A tyrosine in a loop, flanked by acidic residues and close to a patch of helical surface, marks this binding site. The target is a co-chaperone DjlA N-terminal domain-containing protein from Flavobacteriaceae, and the binder is a nanobody (VHH).

Target sequence: MSDFKTTWTQKELSAYLLLYCANVDYIESEEEVEMIRAKVDPAEYKSIHKEFEHDNDYQSIQKIQAAVERLGLSKTHIDIMIAEMKALFVADGEFDATEHALFNGIKKLLEEQ

Starting binder sequence: QVQLQESGGGLVQAGGSLRLSCAASERLSSLHNVGWFRQAPGREREFLAQIKISSGRTYYAESVKDRTTISRDNAKNTVYLEMNNLNADDTGIYFCAAKQLDPELGYIIILYWGQGTQVTVSS

Here is the predicted structure of the unmutated complex.
């Protein structure tokens, strides 16, 4: 329970979520890295990336859900995060069936309010 | 659960080629991607190549892209790695890996590793 608490700002949550989505492949493209780095300052990026590297997928999802709840994000902010996830998946010109399924699964998690 | 088994390692002369196989316990179509990695003694595991199963699209590490090919045979549930013009720096344990979206939890990405196969490049 307490192991999934975060102190993330909304920007840090966005960066973390995008890192999770990019992790469907083994390497992050330069375009994906640029999109994620644009959410936070360099120190925040380094910290969020390090945290992500130590988390397993269960921990990541639990932290994302807890942060969405704690931050009380509006439907407008949730829609923006969903749009950012979609932009990330299409950035390299490929939005395959697995990426669609992951996108829809996370979208559903974010929209459960 | 997906099981991966590498084969085709062994001793290779410098300048020669290696051809590795990664056999999956399930149809490749149930996987998102398959990748190849290697680990030299005392070093971190290094990404070499991946293939996305649905599209067949391939990606290579810059350091090896000019001499490396990843391919697949869906009928045999097998992914291959070919690497040419080998040198001593290519010595290490070669691993295949696969990622699969959890069929029950559509937002969990499962990573599977093979046990690895040793490749030794001699002069």
């Amino acid at each position: 329970m307490s192991d999934f608490k975060t102190t993330w700002t909304q920007k840090e949550l966005s960066a973390y979520l995008l890192l999770y989505c990019a992790n469907v492949d083994y390497i992050e493209s330069e375009e994906e890295v640029e999109m994620i780095r644009a959410k936070v300052d360099p120190a925040e990026y380094k910290s969020i990336h390090k945290e992500f590297e130590h988390d397993n997928d269960y921990q990541s999802i639990q932290k994302i859900q807890a942060a969405v709840e704690r931050l009380g994000l509006s439907k407008t902010h949730i829609d923006i995060m969903i749009a950012e996830m979609k932009a990330l998946f299409v950035a390299d010109g490929e939005f395959d069936a697995t990426e669609h399924a992951l996108f829809n699964g996370i979208k559903k998690l974010l929209e459960e309010q | 659960q997906v099981q991966l088994q590498e084969s085709g390692g062994g001793l290779v002369q410098a300048g020669g080629s290696l051809r590795l196989s990664c056999a999956a316990s399930e149809r490749l179509s149930s996987l998102h991607n398959v990748g190849w990695f290697r680990q030299a003694p005392g070093r971190e595991r290094e990404f070499l190549a991946q293939i996305k199963i649905s599209s067949g699209r391939t990606y290579y590490a810059e350091s090896v892209k000019d001499r490396t090919t990843i391919s697949r045979d869906n009928a045999k549930n097998t992914v291959y790695l070919e690497m040419n013009n080998l040198n001593a720096d290519d010595t290490g344990i070669y691993f295949c890996a696969a990622k699969q979206l959890d069929p029950e939890l559509g937002y969990i990405i499962i990573l599977y590793w093979g046990q690895g196969t040793q490749v030794t490049v001699s002069s």

Every structure and outcome here is computed, and none has been measured at the bench. Residues are numbered sequentially along each chain, without an antibody numbering scheme.

That tyrosine is the target's Tyr26, and the starting binder surrounds it with framework residues Phe37 and Phe47 and parts of all three binding loops, or CDRs. CDR2 also faces the target's acidic Asp25, Glu94, Asp96 and Glu99, while CDR3 extends across the helices. Each candidate is made from the best design so far, called the parent, and compared with it.

For Lys52Arg, Ser54Thr and Gly106Ser, the model expects binding to rise. Arg52 keeps the lysine's salt bridges to the target's Asp25, Glu94, Asp96 and Glu99, and its broader charged group may suit this cluster better. Positions 54 and 106 contribute little direct contact. Elsewhere, binder Gln50 gains a hydrogen bond to target Asp25, while binder His32 loses one to target Thr98. This candidate becomes the parent.

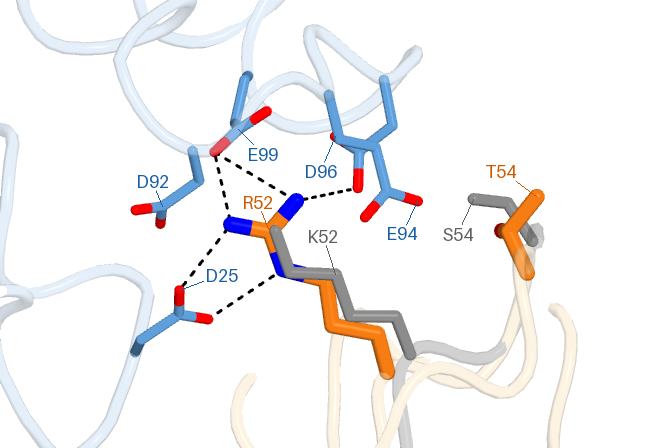
Lys52Arg and Ser54Thr, with old side chains in gray, new ones in orange, and target Asp25, Asp92, Glu94, Asp96 and Glu99 in blue. The close-ups each come from a single predicted structure, whose polar contacts are dashed; the text goes by what most predictions agree on, which may be fewer bonds.

Consider Asn33Ser, Gln50Lys, Ser55Gly and Tyr107Leu. Predicted affinity drops sharply, and the model cannot place the binder reliably. In the parent, Asn33 and Gln50 hydrogen-bond to the target's Tyr26 loop and Tyr107 rests against its helices, so the substitutions may loosen both regions at once.

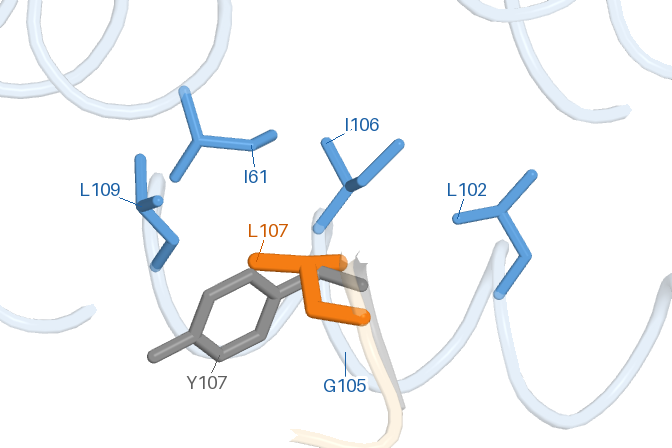
Tyr107Leu with target Ile61, Leu102, Gly105, Ile106 and Leu109.

Together, Ser55Thr and Tyr107Phe are predicted to disfavor binding. Position 55 trades its hydrogen bond to target Glu94 for simple packing. Phe107 retains the tyrosine's contacts and adds target Ile106. The lost bond or the missing tyrosine hydroxyl could be responsible, and the parent stays.

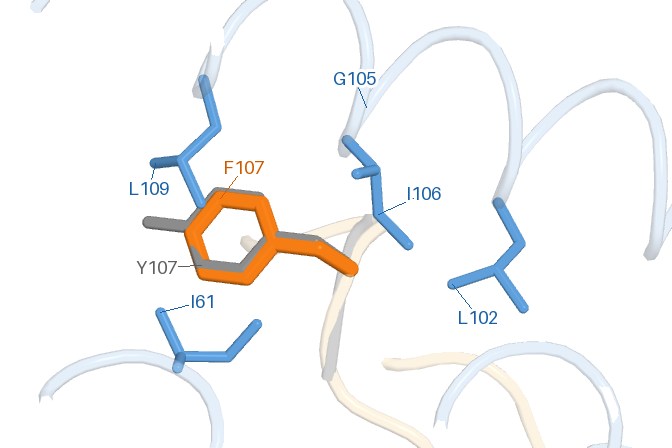
Tyr107Phe with target Ile61, Gly105, Ile106 and Leu109.

Given Arg52Leu, Ser55Val and Lys99Gly, the binder is expected to bind far worse. No dependable complex emerges. Leucine and valine cannot reproduce the parent's polar contacts with the acidic cluster, and glycine removes the lysine side chain that reaches target Asn23, Asp25 and Tyr26.

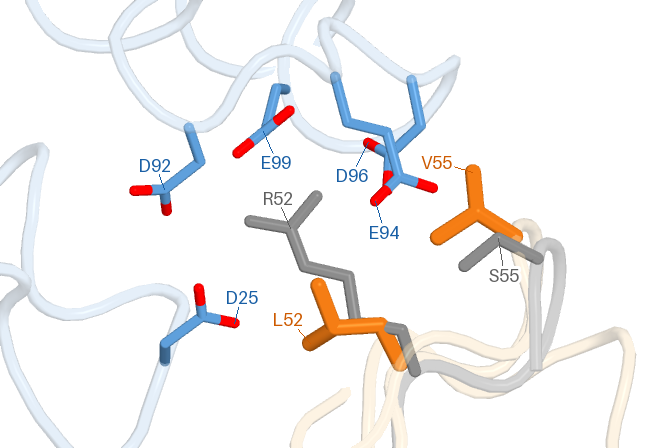
Arg52Leu and Ser55Val, laid onto the parent's pose, with target Asp25, Glu94, Asp96 and Glu99.

For Gly35Arg, Tyr59Val, Ala98Thr and Leu101Ile, the model expects a steep fall in binding. Arg35 reaches target Val24 and Tyr26, but binder positions 33 and 98 lose their hold on Tyr26, and Gln50 loses its bond to target Asp25. Ile101 keeps the leucine's partners. Added bulk may be disturbing the fit around the tyrosine.

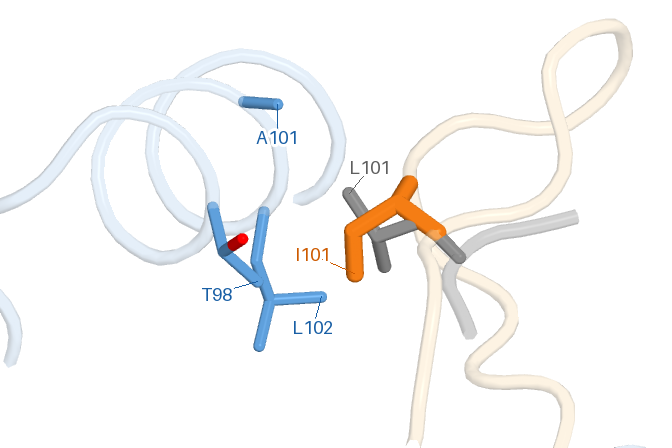
Leu101Ile with target Thr98, Ala101 and Leu102.

Take His32Arg with Tyr107Phe. Computed affinity is much lower than the parent's. Arg32 forms salt bridges to target Asp25, Asp96 and Glu99 but gives up the histidine's bond to the Val24 backbone. Binder Asn33 and Gln50 also lose hydrogen bonds to that loop, while Phe107 again adds target Ile106. New charge pairs apparently need not compensate for a disrupted network.

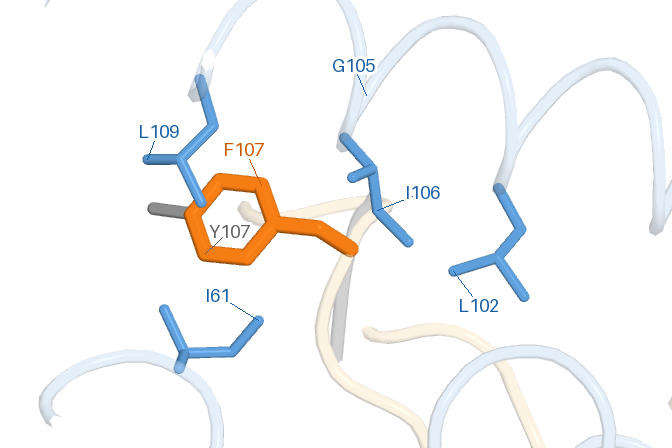
Tyr107Phe beside target Ile61, Leu102, Gly105, Ile106 and Leu109.

Gln50Arg and Arg52Ala, both in CDR2, strongly disfavor binding in the model. Arg50 pairs with target Asp25 but lacks the glutamine's bond to the Tyr26 backbone, and Ala52 abandons the acidic cluster. Despite some new contacts elsewhere, an arginine at 50 seems a poor replacement for one at 52.

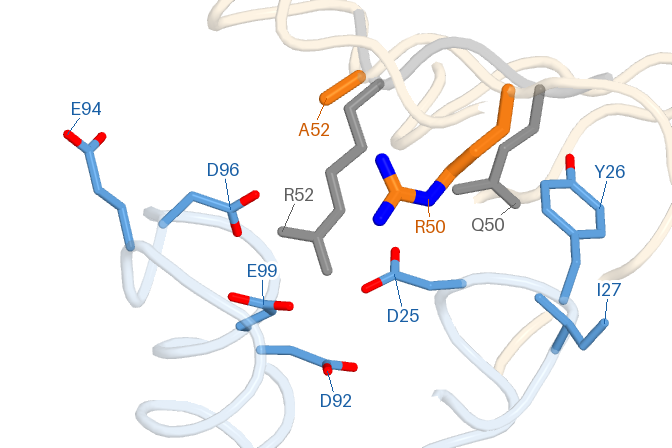
Gln50Arg and Arg52Ala with target Asp25, Tyr26, Glu94, Asp96 and Glu99.

If the binder receives Glu104Tyr, Ile108Leu, Ile109Leu and Ile110Thr, it is predicted to bind better. Thr110 hydrogen-bonds to target Asp57, which the isoleucine only grazes, a plausible source of the gain. Leu108 keeps its packing on target Asp57 and Ile61. Binder Leu109 stays on target Val24, leaves Leu102 and shifts its backbone bond from Asp57 to Tyr20. Tyr104 makes no lasting contact. Although binder His32, Asn33 and Ser55 lose hydrogen bonds to the acidic cluster, all four substitutions pass into the parent.

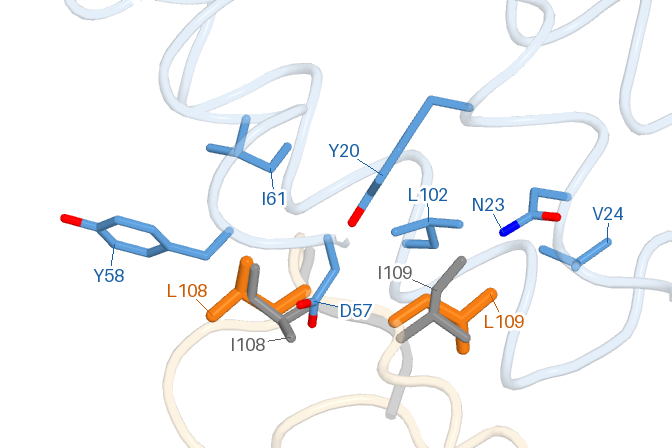
Ile109Leu and Ile108Leu with target Tyr20, Val24, Asp57, Ile61 and Leu102.

For Asn33Met, Gln50Ile, Ser106Asn and Leu109His, the model expects binding to fall greatly, and it finds no trustworthy arrangement of the pair. Methionine and isoleucine lack the amides that bond to the target's Tyr26 loop, a likely cost, and histidine puts a polar ring where leucine meets target Val24.

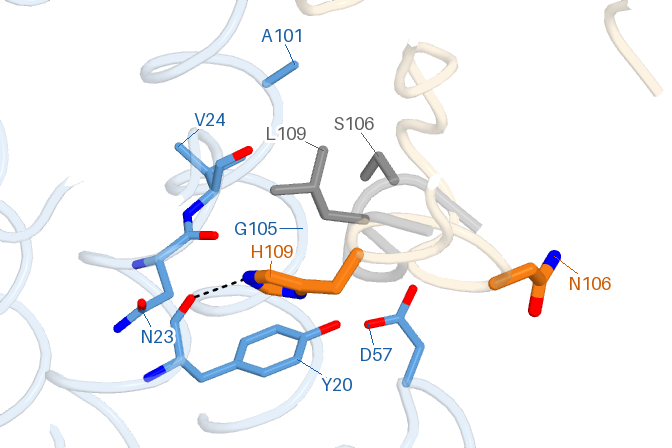
Leu109His and Ser106Asn with target Tyr20, Val24, Ala101 and Gly105.

Consider Gly35His with Leu108Glu. Modelled affinity is greatly lowered, and the binder's position becomes uncertain. Histidine may crowd target Tyr26, while glutamate would bring a negative charge beside target Asp57 and weaken the hydrophobic contact with Ile61.

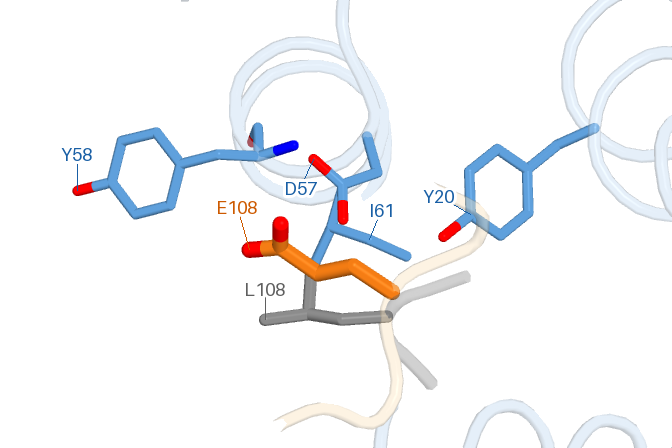
Leu108Glu, laid onto the parent's pose, with target Tyr20, Asp57, Tyr58 and Ile61.

His32Gln, Gly35Gln and Ala97Trp are predicted to disfavor binding heavily. The model settles on no convincing complex. The parent's Gly35 and Ala97 are tiny residues next to target Tyr26, so larger ones plausibly take the space its ring needs. His32's contacts with target Val24 and Thr98 are also at risk.

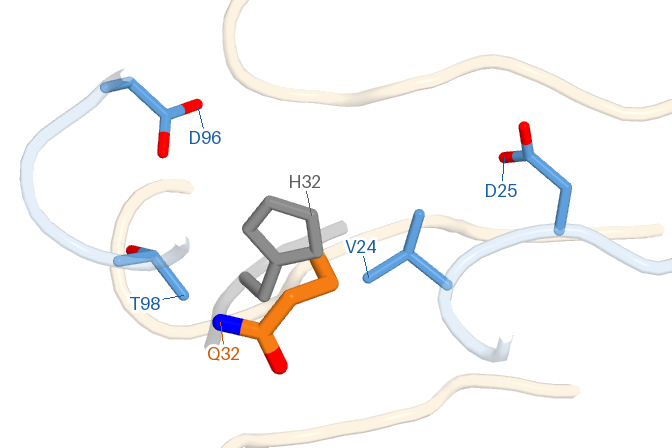
His32Gln with target Val24, Asp25, Asp96 and Thr98.

Given Asn33Gln and Ser106Ile, the binder is expected to bind much more weakly, and its placement is unreliable. Glutamine keeps the amide, but its extra carbon may spoil the asparagine's bonds to target Val24 and Tyr26. Alternatively, isoleucine may be too bulky where serine skims the target helix around Gly105.

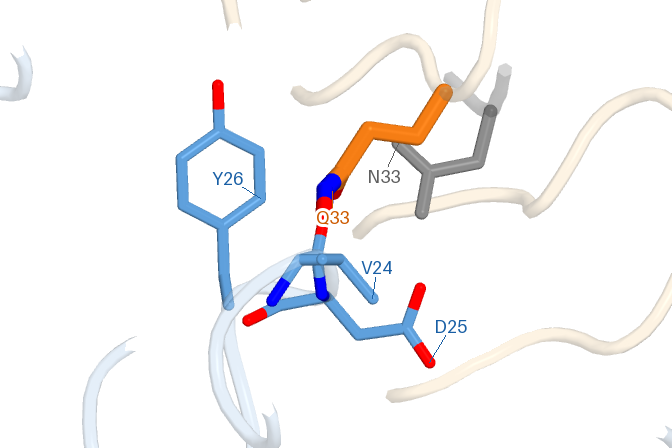
Asn33Gln with target Val24, Asp25 and Tyr26.

For Asp102Asn and Leu105Arg, the model expects binding to rise. Neither position makes sustained contact before or after, so contacts do not explain the gain. Both substitutions make the binder more positive, which may suit this acidic target at a distance. Both are carried forward.

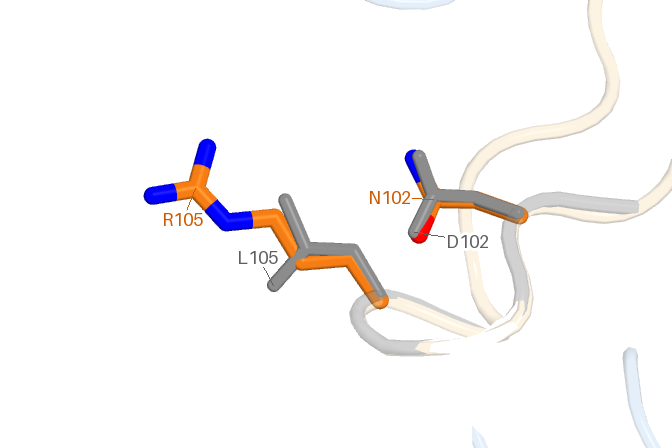
Asp102Asn and Leu105Arg, with no target residue near enough to draw.

Now take Lys99Phe and Ser106Arg. Predicted affinity falls far below the parent's, with no well-defined complex. Phenylalanine cannot supply the lysine's hydrogen bonds to target Asn23 and the Asp25 backbone. Ser106, which in this parent bonds to the backbone of target Ala101, gives way to a side chain that may not fit.

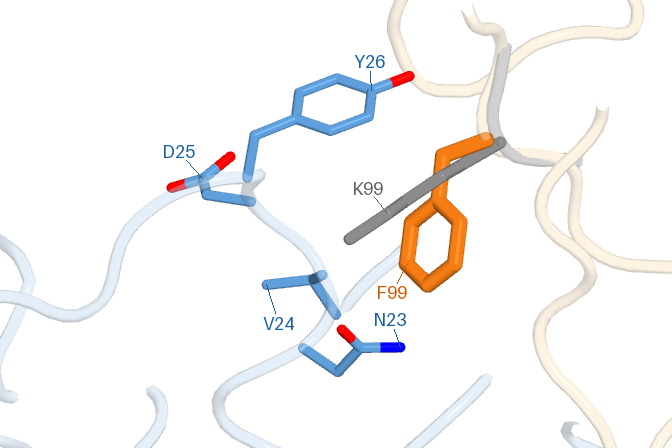
Lys99Phe, laid onto the parent's pose, with target Asn23, Val24, Asp25 and Tyr26.

Ala97Ser and Thr110Arg have a roughly neutral influence on predicted binding. Ser97 adds a hydrogen bond to target Tyr26 as binder Asn33 loses its own. Arg110 replaces the threonine's bond to target Asp57 with a salt bridge, packing and a backbone bond. The gains and losses may cancel, and the parent is retained.

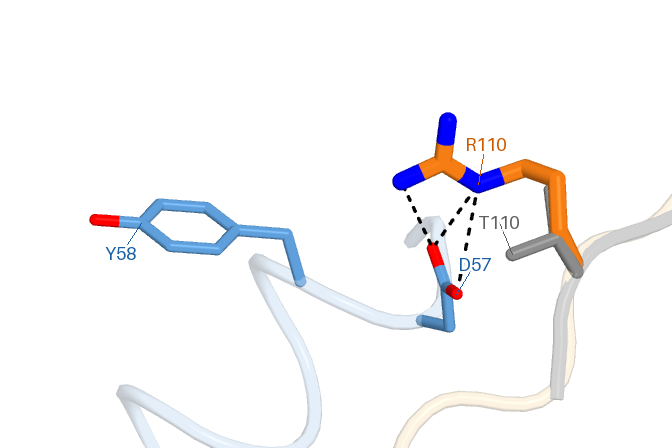
Thr110Arg with target Asp57 and Tyr58.

With His32Arg, Arg52Lys, Leu108Glu and Leu111Glu, the binder is predicted to bind far worse. Arg32 and Lys52 both bridge to the acidic cluster, but Glu108 loses target Ile61. Glu111 hydrogen-bonds to target Tyr26, while binder Asn33, Gln50 and Ala97 lose bonds to that loop. Both the disturbed network and the added acids could contribute.

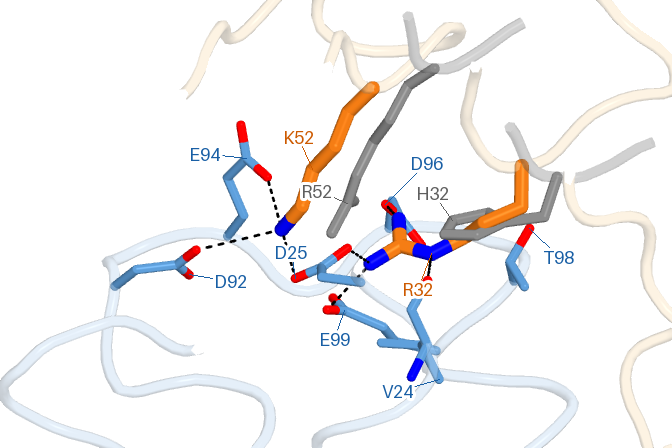
His32Arg and Arg52Lys with target Val24, Asp25, Asp92, Glu94, Asp96 and Glu99.

For Leu101Val, Ser106Asn, Tyr107Gly and Leu109Met, the model expects a large fall in binding. Val101 and Met109 retain their predecessors' partners, but Asn106 loses the bond to target Ala101. Gly107 keeps the backbone bond to target Tyr20 while shedding all packing on target Ile61, Gly105, Ile106 and Leu109, probably the main cost.

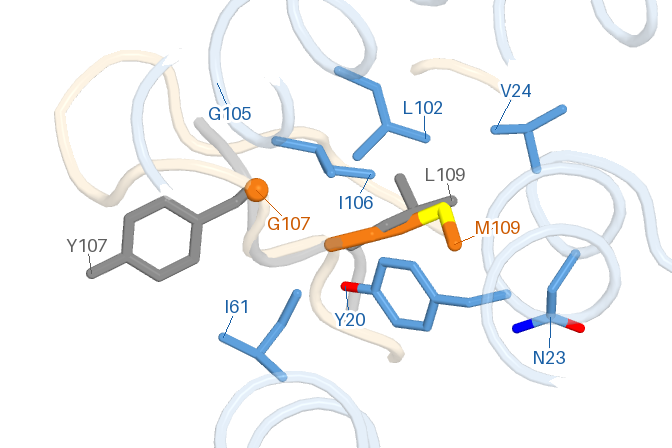
Tyr107Gly and Leu109Met with target Tyr20, Asn23, Val24, Ile61, Gly105 and Ile106.

Consider Gln50Thr, Ala98Tyr, Lys99Trp and Tyr107Leu. Computed affinity is sharply lowered, and the model cannot say where the binder sits. The parent's residues 50, 98 and 99 all hydrogen-bond to the target's Tyr26 loop, where large rings may be hard to accommodate, and leucine offers the helices less surface than Tyr107.

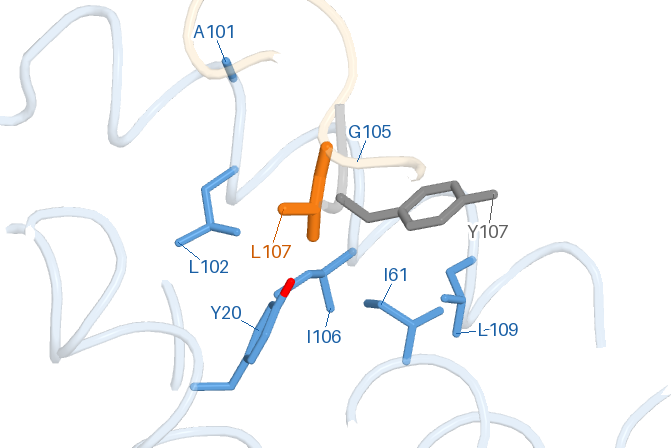
Tyr107Leu with target Tyr20, Ile61, Gly105, Ile106 and Leu109.

The best design overall carries Lys52Arg, Ser54Thr, Asp102Asn, Glu104Tyr, Leu105Arg, Gly106Ser, Ile108Leu, Ile109Leu and Ile110Thr. It is predicted to bind far better than the starting binder, and its interface is modelled with confidence.

Final binder sequence: QVQLQESGGGLVQAGGSLRLSCAASERLSSLHNVGWFRQAPGREREFLAQIRITSGRTYYAESVKDRTTISRDNAKNTVYLEMNNLNADDTGIYFCAAKQLNPYRSYLLTLYWGQGTQVTVSS

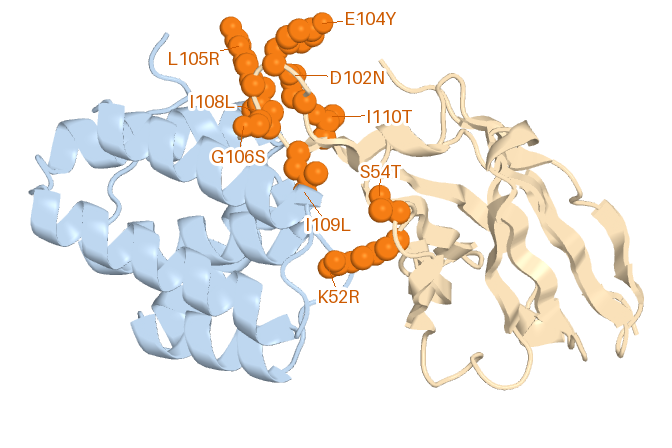
The final complex, with the target in pale blue, the binder in pale orange and side chains that differ from the start as orange spheres.

Because no substitution is tested alone, the preferences at individual positions are inferences. Above all, the predictions favor a close fit around target Tyr26. The binder's Phe37, Phe47 and Leu111 supply hydrophobic walls, small residues at 35, 97 and 98 leave room, and His32, Asn33, Gln50 and Lys99 hydrogen-bond along the target from Asn23 to Tyr26.

At the acidic cluster, the predictions favor a positive side chain at binder position 52, preferably arginine, with binder Arg57 meeting target Glu94. Along the helices, they favor a binder with tyrosine at 107, leucines at 101, 108 and 109, a small residue at 106, and a hydrogen-bond donor at 110 for target Asp57. Extra positive charge just outside the interface may help too. They argue against bulk beside the target's tyrosine, loss of the ring at binder position 107, acids at 108 or 111, and new salt bridges gained at the expense of hydrogen bonds to the Tyr26 loop.